The target was a bacterial IrrE N-terminal-like domain-containing protein, with this sequence: MLNSHIRYLIEKLEVTIIYGDGFNSAGMYFEEENIILINSNQNEFYQTKAILHELGHAAKHKGEMELYNLAFSLHSKMENEAEEFMIENLIKHYAEYTDQDNANWLKFMEDYEIEPKYEFVVKEMMASEYLGSEQFNSFIE

The starting design was a helical minibinder of 80 residues: SLEEILAGNFNPEQQEIANLILTVLGILIEAAEGDPKLQKKVRKWKRRMLRKFSKIVDPDQMEVFNQLVQDVMDALGFEN

Here is the predicted structure of the unmutated complex.
């Protein structure tokens, strides 16, 4: 289940999830305190995506958040990496419950509302995820 | 009112940051009710935000903001 996958990530990264409203972003990550703040003025679908995005910062950008605000190009890179972390974990969940023959990257992107600019990333990640299964099956004949 | 104090003492960019800090502080304090470990994290966060804000305002502006922060703390019964 996606919720159990998120709980695993939260426990592993030792983050505290807090919900609230009154701010404009979907979520925020406070690195020093290891707190993720999620905007409660959005439905569960968007809250889940926001949690995974902020977990990306916690996983990939620890120690780098100060530079985030100082370097515009680094800011864009860090946001892209956080989004790709979200996509990767959604794909890992999808692959657990979808056989390779039924895998559909376009439907995945439509169902999870993935921005079109990540099309090639989604295709590569899906191929990579199922290649391991395909290689394993081929190996055991 | 909070809006009048912000408008009278801070430029628009400073107002946006100040308002965000105060809003998030309120959220974190309420979330930390009954949780001493999280309360400690909230105090650390508050001190860090005050330090950062002090670098983008002058001392008179910082005195006003310190009072606004204390007002939020007092309203929610949260200790420094």
């Amino acid at each position: 289940m996606l919720n159990s996958h998120i709980r695993y990530l939260i426990e592993k990264l030792e983050v505290t999830i807090i919900y609230g409203d009154g701010f404009n972003s979907a979520g925020m990550y406070f690195e020093e305190e290891n707190i993720i703040l999620i905007n409660s003025n959005q439905n569960e679908f968007y809250q889940t995506k926001a949690i995974l995005h902020e977990l990306g910062h916690a996983a990939k950008h620890k120690g780098e958040m100060e530079l985030y605000n100082l370097a515009f190009s680094l800011h864009s890179k860090m946001e892209n990496e956080a989004e790709e972390f979200m996509i990767e974990n959604l794909i890992k969940h999808y692959a657990e419950y979808t056989d390779q023959d039924n895998a559909n990257w376009l439907k995945f992107m439509e169902d999870y509302e993935i921005e079109p600019k990540y099309e090639f990333v989604v295709k590569e990640m899906m191929a990579s995820e199922y290649l391991g299964s395909e290689q394993f099956n081929s190996f055991i004949e | 009112s909070l809006e009048e104090i912000l408008a009278g003492n801070f430029n628009p960019e400073q107002q946006e940051i100040a308002n965000l800090i105060l809003t998030v502080l309120g959220i974190l304090i309420e979330a930390a009710e009954g949780d001493p470990k999280l309360q400690k994290k909230v105090r650390k966060w508050k001190r860090r935000m005050l330090r950062k804000f002090s670098k983008i305002v002058d001392p008179d502006q910082m005195e006003v903001f310190n009072q606004l922060v204390q007002d939020v703390m007092d309203a929610l019964g949260f200790e420094n």

The site centred on a hydrophobic patch formed by the target's strand residues Ile18, Met28, Phe30, Ile35 and Leu37, flanked by a loop from Asp21 to Asn24 and by the acidic Glu32 and Glu33. The binder's second helix lay across the patch and loop, presenting Leu20, Thr23, Val24, Ile27, Leu28 and Ala31. Its third helix added Leu38 and Trp45 to the patch and met the glutamates with Lys41, Lys44 and Arg48. All structures and outcomes were computed rather than measured, with each effect judged by comparing predicted interfaces.

The first variant changed the binder's Glu16 to Ser, Val24 to Ile and Trp45 to Phe, and it ranked higher than the start. Ile24 kept the valine's contacts with target Phe30 and Leu37 and, being a carbon larger, also reached Met28. Phe45 sat against target Phe30 and Glu33 as the tryptophan had, keeping the backbone hydrogen bond to Glu33, while position 16 had no consistent partner before or after. Fuller coverage of the patch may have helped, though no substitution can be credited individually. All three went into the working design.

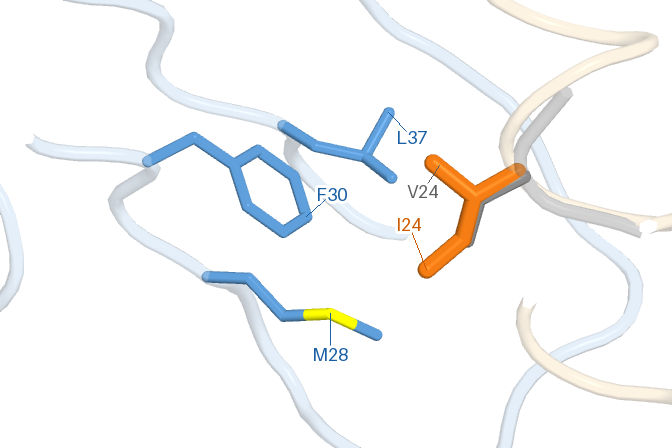
Val24 to Ile, with the old side chain in gray, the new one in orange and target Met28, Phe30 and Leu37 in blue. Here and below, any dashes link polar atoms that lie close in one sampled model; the text goes by what most predictions agree on, which may be fewer bonds.

With Thr23 to Lys, Ile24 to Met and Leu28 to Ile, predicted binding was far weaker. Thr23 had rested on target Gly22, Ile24 on Met28, Phe30 and Leu37, and Leu28 on Ile18 and Ile35. The variant could not be placed reliably, leaving no new contacts to inspect. The patch may be sensitive to side-chain shape, or the lysine may have suited the loop poorly.

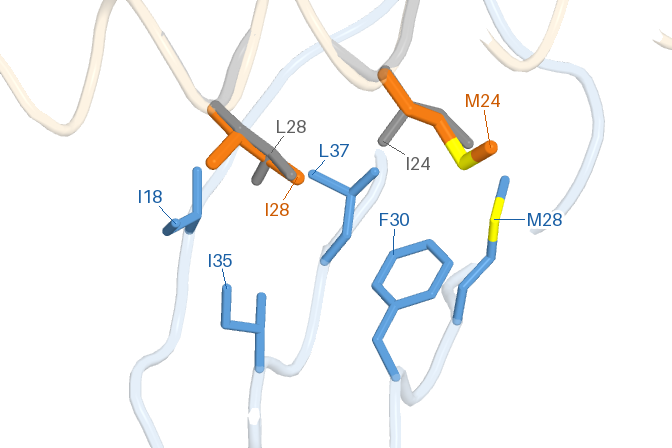
Ile24 to Met and Leu28 to Ile, overlaid on the earlier pose beside target Ile18, Met28, Phe30, Ile35 and Leu37.

Changing Ile27 to Leu and Leu28 to Tyr gave a variant that ranked far worse. Ile27 had fitted against target Gly20 and Phe23, and Leu28 against Ile18 and Ile35, but now the binder's position was uncertain. A bulky, polar-tipped ring could be hard to fit between those target isoleucines, although the altered branching at position 27 may also have mattered.

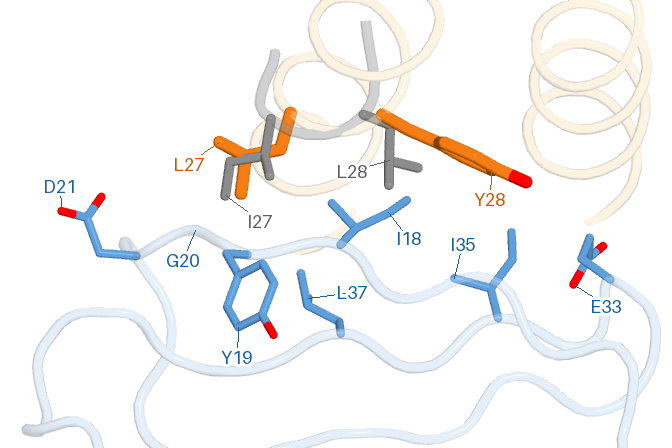
Ile27 to Leu and Leu28 to Tyr, near target Ile18, Gly20 and Ile35.

Ile27 to Ser together with Arg48 to Ile was predicted to destabilize the complex greatly. Serine offered little to replace the isoleucine's nonpolar contact with target Gly20 and Phe23, and Ile48 could not reproduce the arginine's salt bridge to target Glu33. No dependable binding mode emerged, and either loss could have contributed.

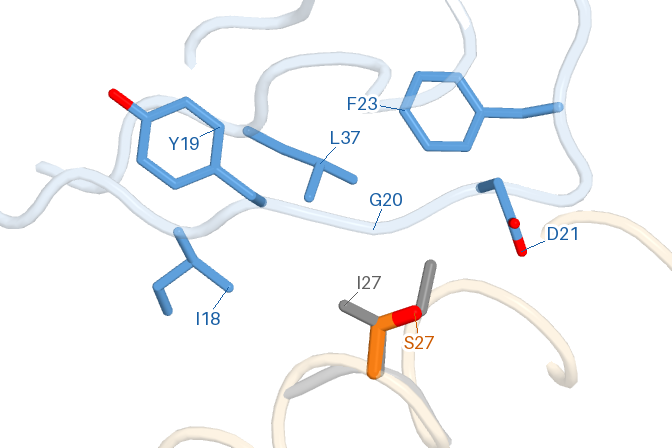
Ile27 to Ser, overlaid on the earlier pose near target Gly20 and Phe23.

A variant carrying Leu20 to Trp, Ile24 to Met and Ala31 to Ile was expected to be a much weaker binder. Leu20 had only grazed target Phe23 and Met28, whereas Ile24 lay on the central patch and Ala31 against target Ile18. Added bulk along this face might have held the helix off the strands, but the new arrangement was too uncertain to show that.

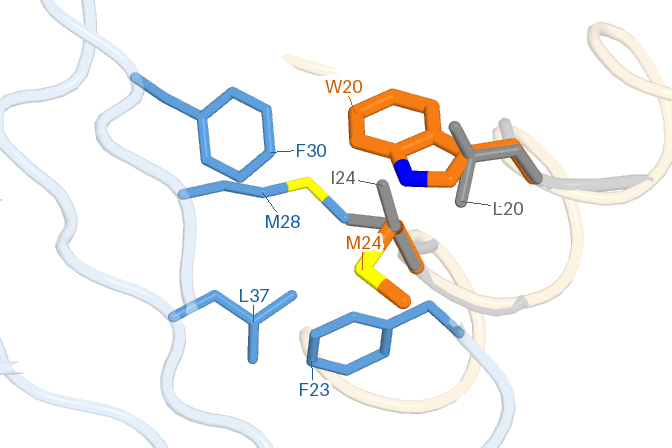
Ile24 to Met and Leu20 to Trp, overlaid on the earlier pose with target Phe23, Met28, Phe30 and Leu37.

The single substitution Lys41 to Met ranked far lower than the working design. The lysine had hydrogen-bonded to target Thr16 and the backbone of Glu33 while lying along Glu33 and Ile35. Methionine retained only the Ile35 contact, and binder Leu38 lost touch with target Thr16. Since methionine has a similar reach but no amino group, the lysine's charged, hydrogen-bonding tip was probably what counted.

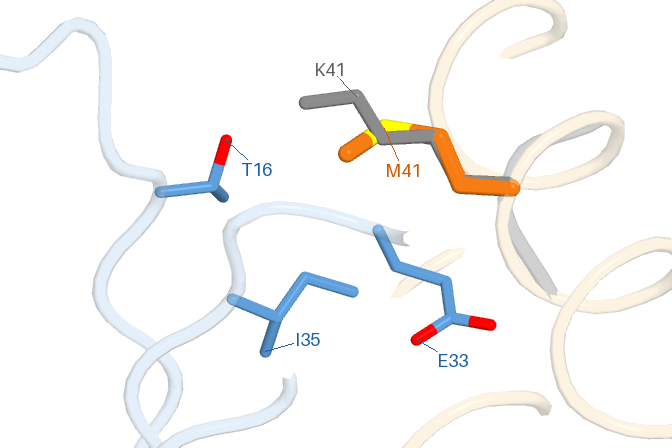
Lys41 to Met, with target Thr16, Glu33 and Ile35.

When Lys44 was changed to Asn, predicted binding was stronger. The lysine had stretched across target Glu32 and Glu33, donating a hydrogen bond to the Glu32 backbone, whereas asparagine bonded to Glu33. A shorter polar side chain gives up less freedom on binding, which may explain the gain even though binder Lys41 lost its bond to target Thr16. Asn44 joined the working design.

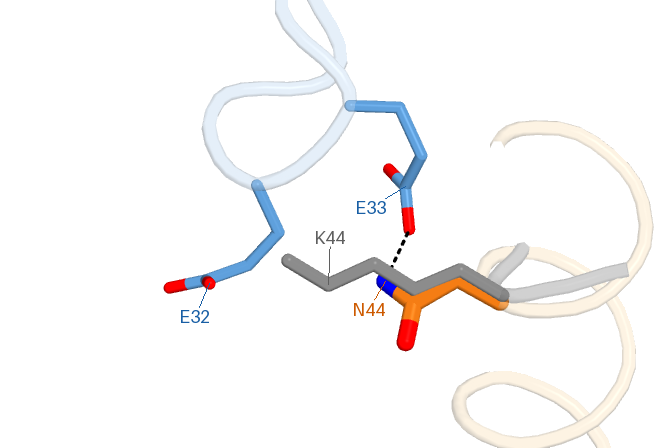
Lys44 to Asn, beside target Glu32 and Glu33.

Leu28 to Thr paired with Phe45 to Leu ranked far worse. Thr28 still touched target Ile18 but no longer Ile35, and binder Ile24 came away from target Leu37. Leu45 kept the phenylalanine's partners, and binder Arg48 gained a salt bridge to target Glu32. The smaller side chains seem to have thinned the hydrophobic packing more than an added charge pair could offset.

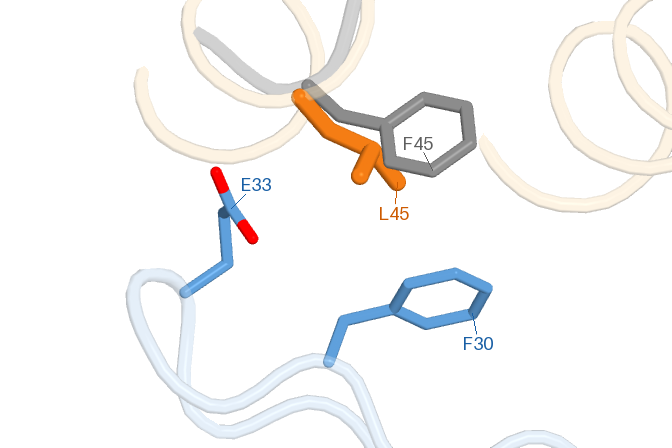
Phe45 to Leu, against target Phe30 and Glu33.

The combination of Lys41 to Gly, Asn44 to Leu and Phe45 to Trp was predicted to destabilize the complex severely. Positions 41 and 44 both lost their hydrogen bonds to target Glu33 and now scarcely reached it, and glycine may also have loosened the helix. Trp45 preserved the phenylalanine's contacts. A new salt bridge from binder Lys52 to target Glu66 evidently did not compensate.

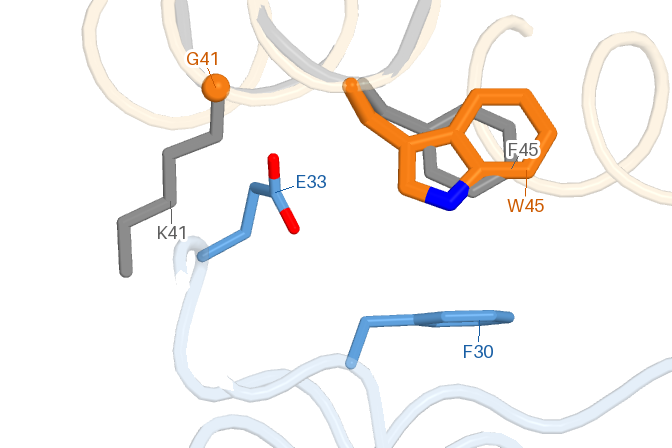
Phe45 to Trp and Lys41 to Gly, with target Phe30 and Glu33.

Arg48 to Ile, this time alone, made predicted binding far weaker. Isoleucine still leaned on target Glu32, but the salt bridge to Glu33 was gone, and a restored hydrogen bond between binder Lys41 and target Thr16 did not make up for it. This suggested that the acidic edge needs a charged partner here, beyond simple contact.

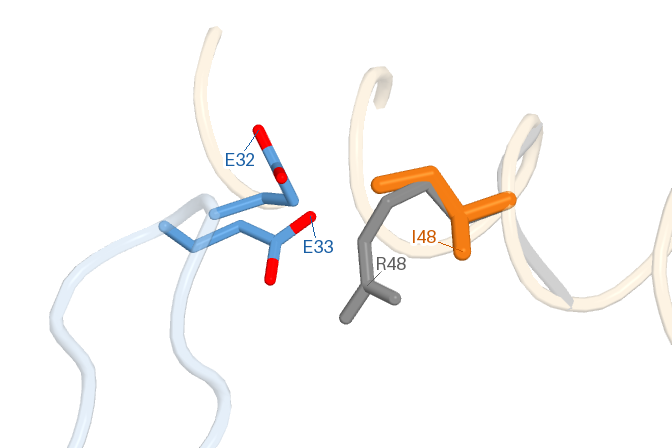
Arg48 to Ile, next to target Glu32 and Glu33.

The variant with Ile27 to Val, Leu28 to Asp and Phe45 to Asn ranked lower. It left the original contacts around target Ile18, Phe23 and Phe30 for a different pose. Asp28 met target Ala71 and Phe72, bonding to the latter's backbone, Asn45 bonded to the backbone of target Leu70, and Val27 just brushed target Ser73. Making the binder's hydrophobic face polar plausibly removed its preference for the strands.

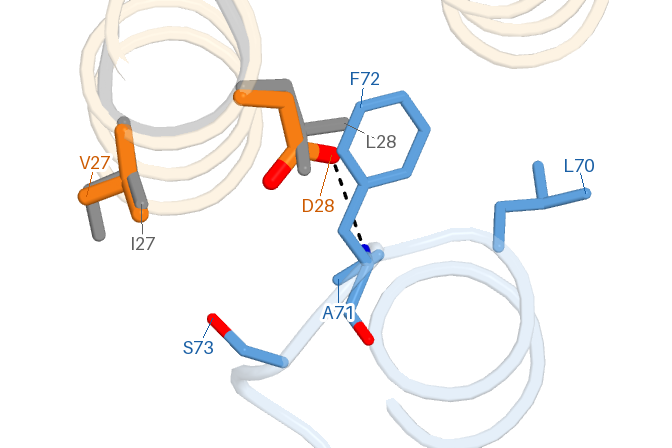
Leu28 to Asp and Ile27 to Val, with the old binder overlaid on the new pose by target Leu70, Ala71, Phe72 and Ser73.

With Glu13 to Ala and Phe45 to Trp, the design was expected to be a weaker binder. Neither residue at position 13 engaged the target steadily, and tryptophan made the same contacts with target Phe30 and Glu33 as phenylalanine. The contacts therefore did not explain the drop. The smaller ring may fit better, as the first variant would also suggest, but that substitution was never isolated.

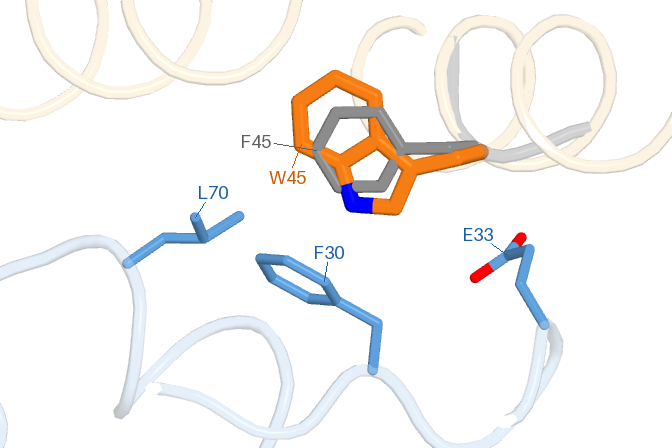
Phe45 to Trp, with target Phe30, Glu33 and Leu70.

Leu20 to Gln and Pro59 to Ala were together predicted to stabilize the complex. Position 20 shifted from target Met28 to Asn24, a polar loop residue suited to a glutamine neighbour, and binder Ile24 picked up target Phe23. Position 59 made no lasting target contact in either form, though replacing proline might have steadied the fourth helix. Their contributions could not be separated, and both were carried into the working design.

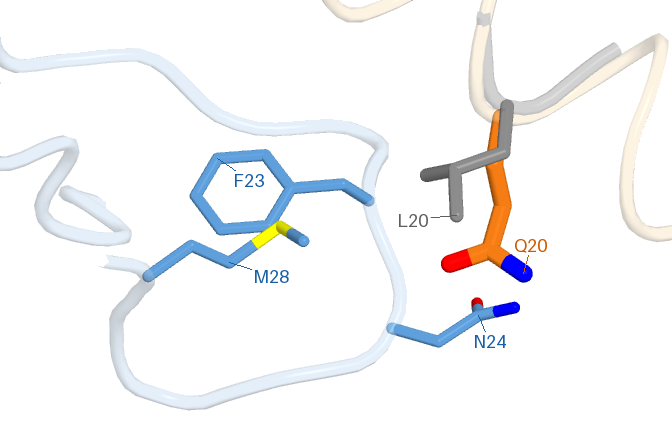
Leu20 to Gln, near target Phe23, Asn24 and Met28.

Next came Ile27 to Tyr with Leu28 to Met, which ranked worse. Tyr27 stayed on target Gly20 and hydrogen-bonded to Asp21 but gave up Phe23. Met28 extended beyond target Ile18 to Phe30 and Ile35, while binder Leu38 lost its contact with Ile18. The new interactions were apparently worth less than the aliphatic packing they displaced.

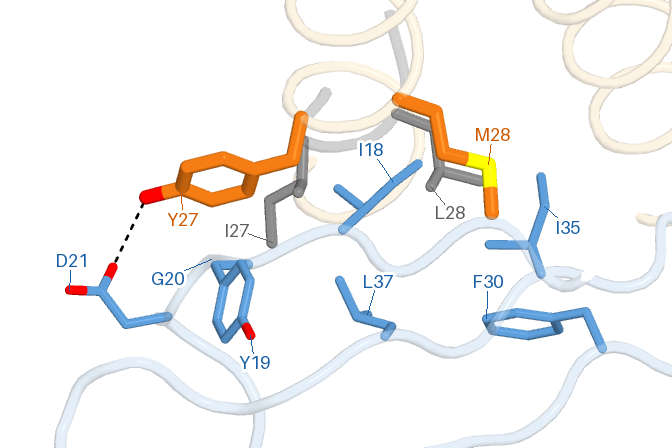
Ile27 to Tyr and Leu28 to Met, among target Ile18, Gly20, Asp21, Phe30 and Ile35.

After Gln20 to Leu, Thr23 to Ile and Asn44 to Lys, predicted binding was weaker. Leu20 returned from target Asn24 to Met28, binder Ile24 lost target Phe23, and Ile23 sat on target Gly22 as threonine had. Lys44 traded the hydrogen bond to target Glu33 for a salt bridge and backbone bond with Glu32, and binder Lys41 regained target Thr16 and Ile35. Despite these additions, the result agreed with the earlier gains, since two substitutions restored starting residues, but the share due to Ile23 was unknown.

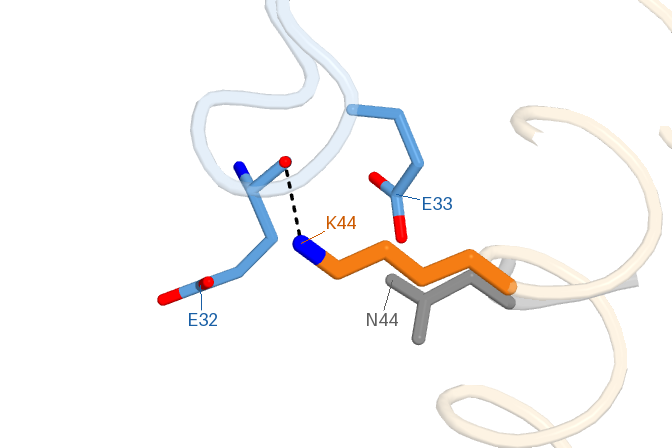
Asn44 to Lys, beside target Glu32 and Glu33.

Substituting Ile27 to Glu and Leu28 to Val produced a variant that ranked far lower. Ile27 had covered target Gly20 and Phe23, and Leu28 had touched target Ile18, but their replacements could not be located with confidence. A carboxylate would probably be costly to bury near target Asp21, and valine may have been too short to reach the strands.

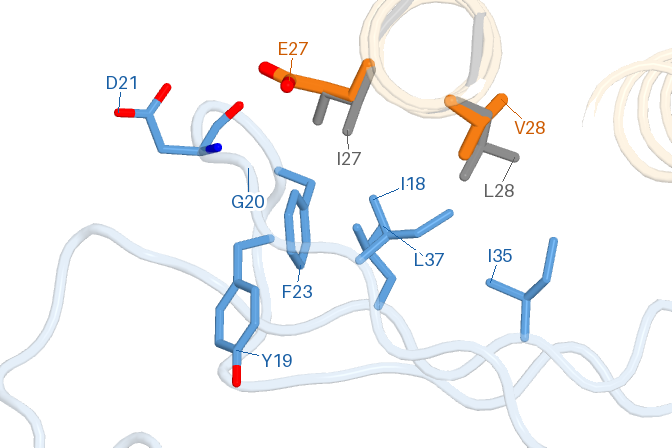
Ile27 to Glu and Leu28 to Val, overlaid on the earlier pose near target Ile18, Gly20, Asp21 and Phe23.

The best design overall carried Glu16 to Ser, Leu20 to Gln, Val24 to Ile, Lys44 to Asn, Trp45 to Phe and Pro59 to Ala. It ranked far higher than the start, with a confidently predicted interface, and had this sequence: SLEEILAGNFNPEQQSIANQILTILGILIEAAEGDPKLQKKVRNFKRRMLRKFSKIVDADQMEVFNQLVQDVMDALGFEN

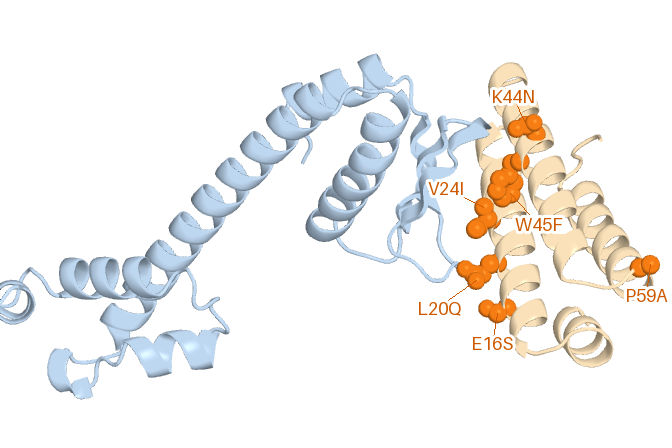
The final complex, with the target in pale blue, the binder in pale orange and side chains that differ from the start as orange spheres.

Against this target, the predictions favored an aliphatic face over the strands and adjoining loop: binder Ile24 on target Phe23, Met28, Phe30 and Leu37, binder Ile27 on target Gly20 and Phe23, and binder Leu28, Ala31 and Leu38 around target Ile18. Every variant that altered Ile24, Ile27 or Leu28 ranked lower, even with hydrophobic replacements, although each carried several substitutions. With the same caveat, phenylalanine was preferred at binder position 45, against target Phe30, and glutamine at position 20, beside target Asn24.

The clearest evidence concerned target Glu33, where single substitutions favored the binder's Lys41 for a backbone hydrogen bond, the short polar Asn44 over lysine, and Arg48 for a salt bridge. The predictions argued against making these positions nonpolar, against putting charge or large rings in the middle of the hydrophobic face, and against assuming that a new contact elsewhere repays one lost here.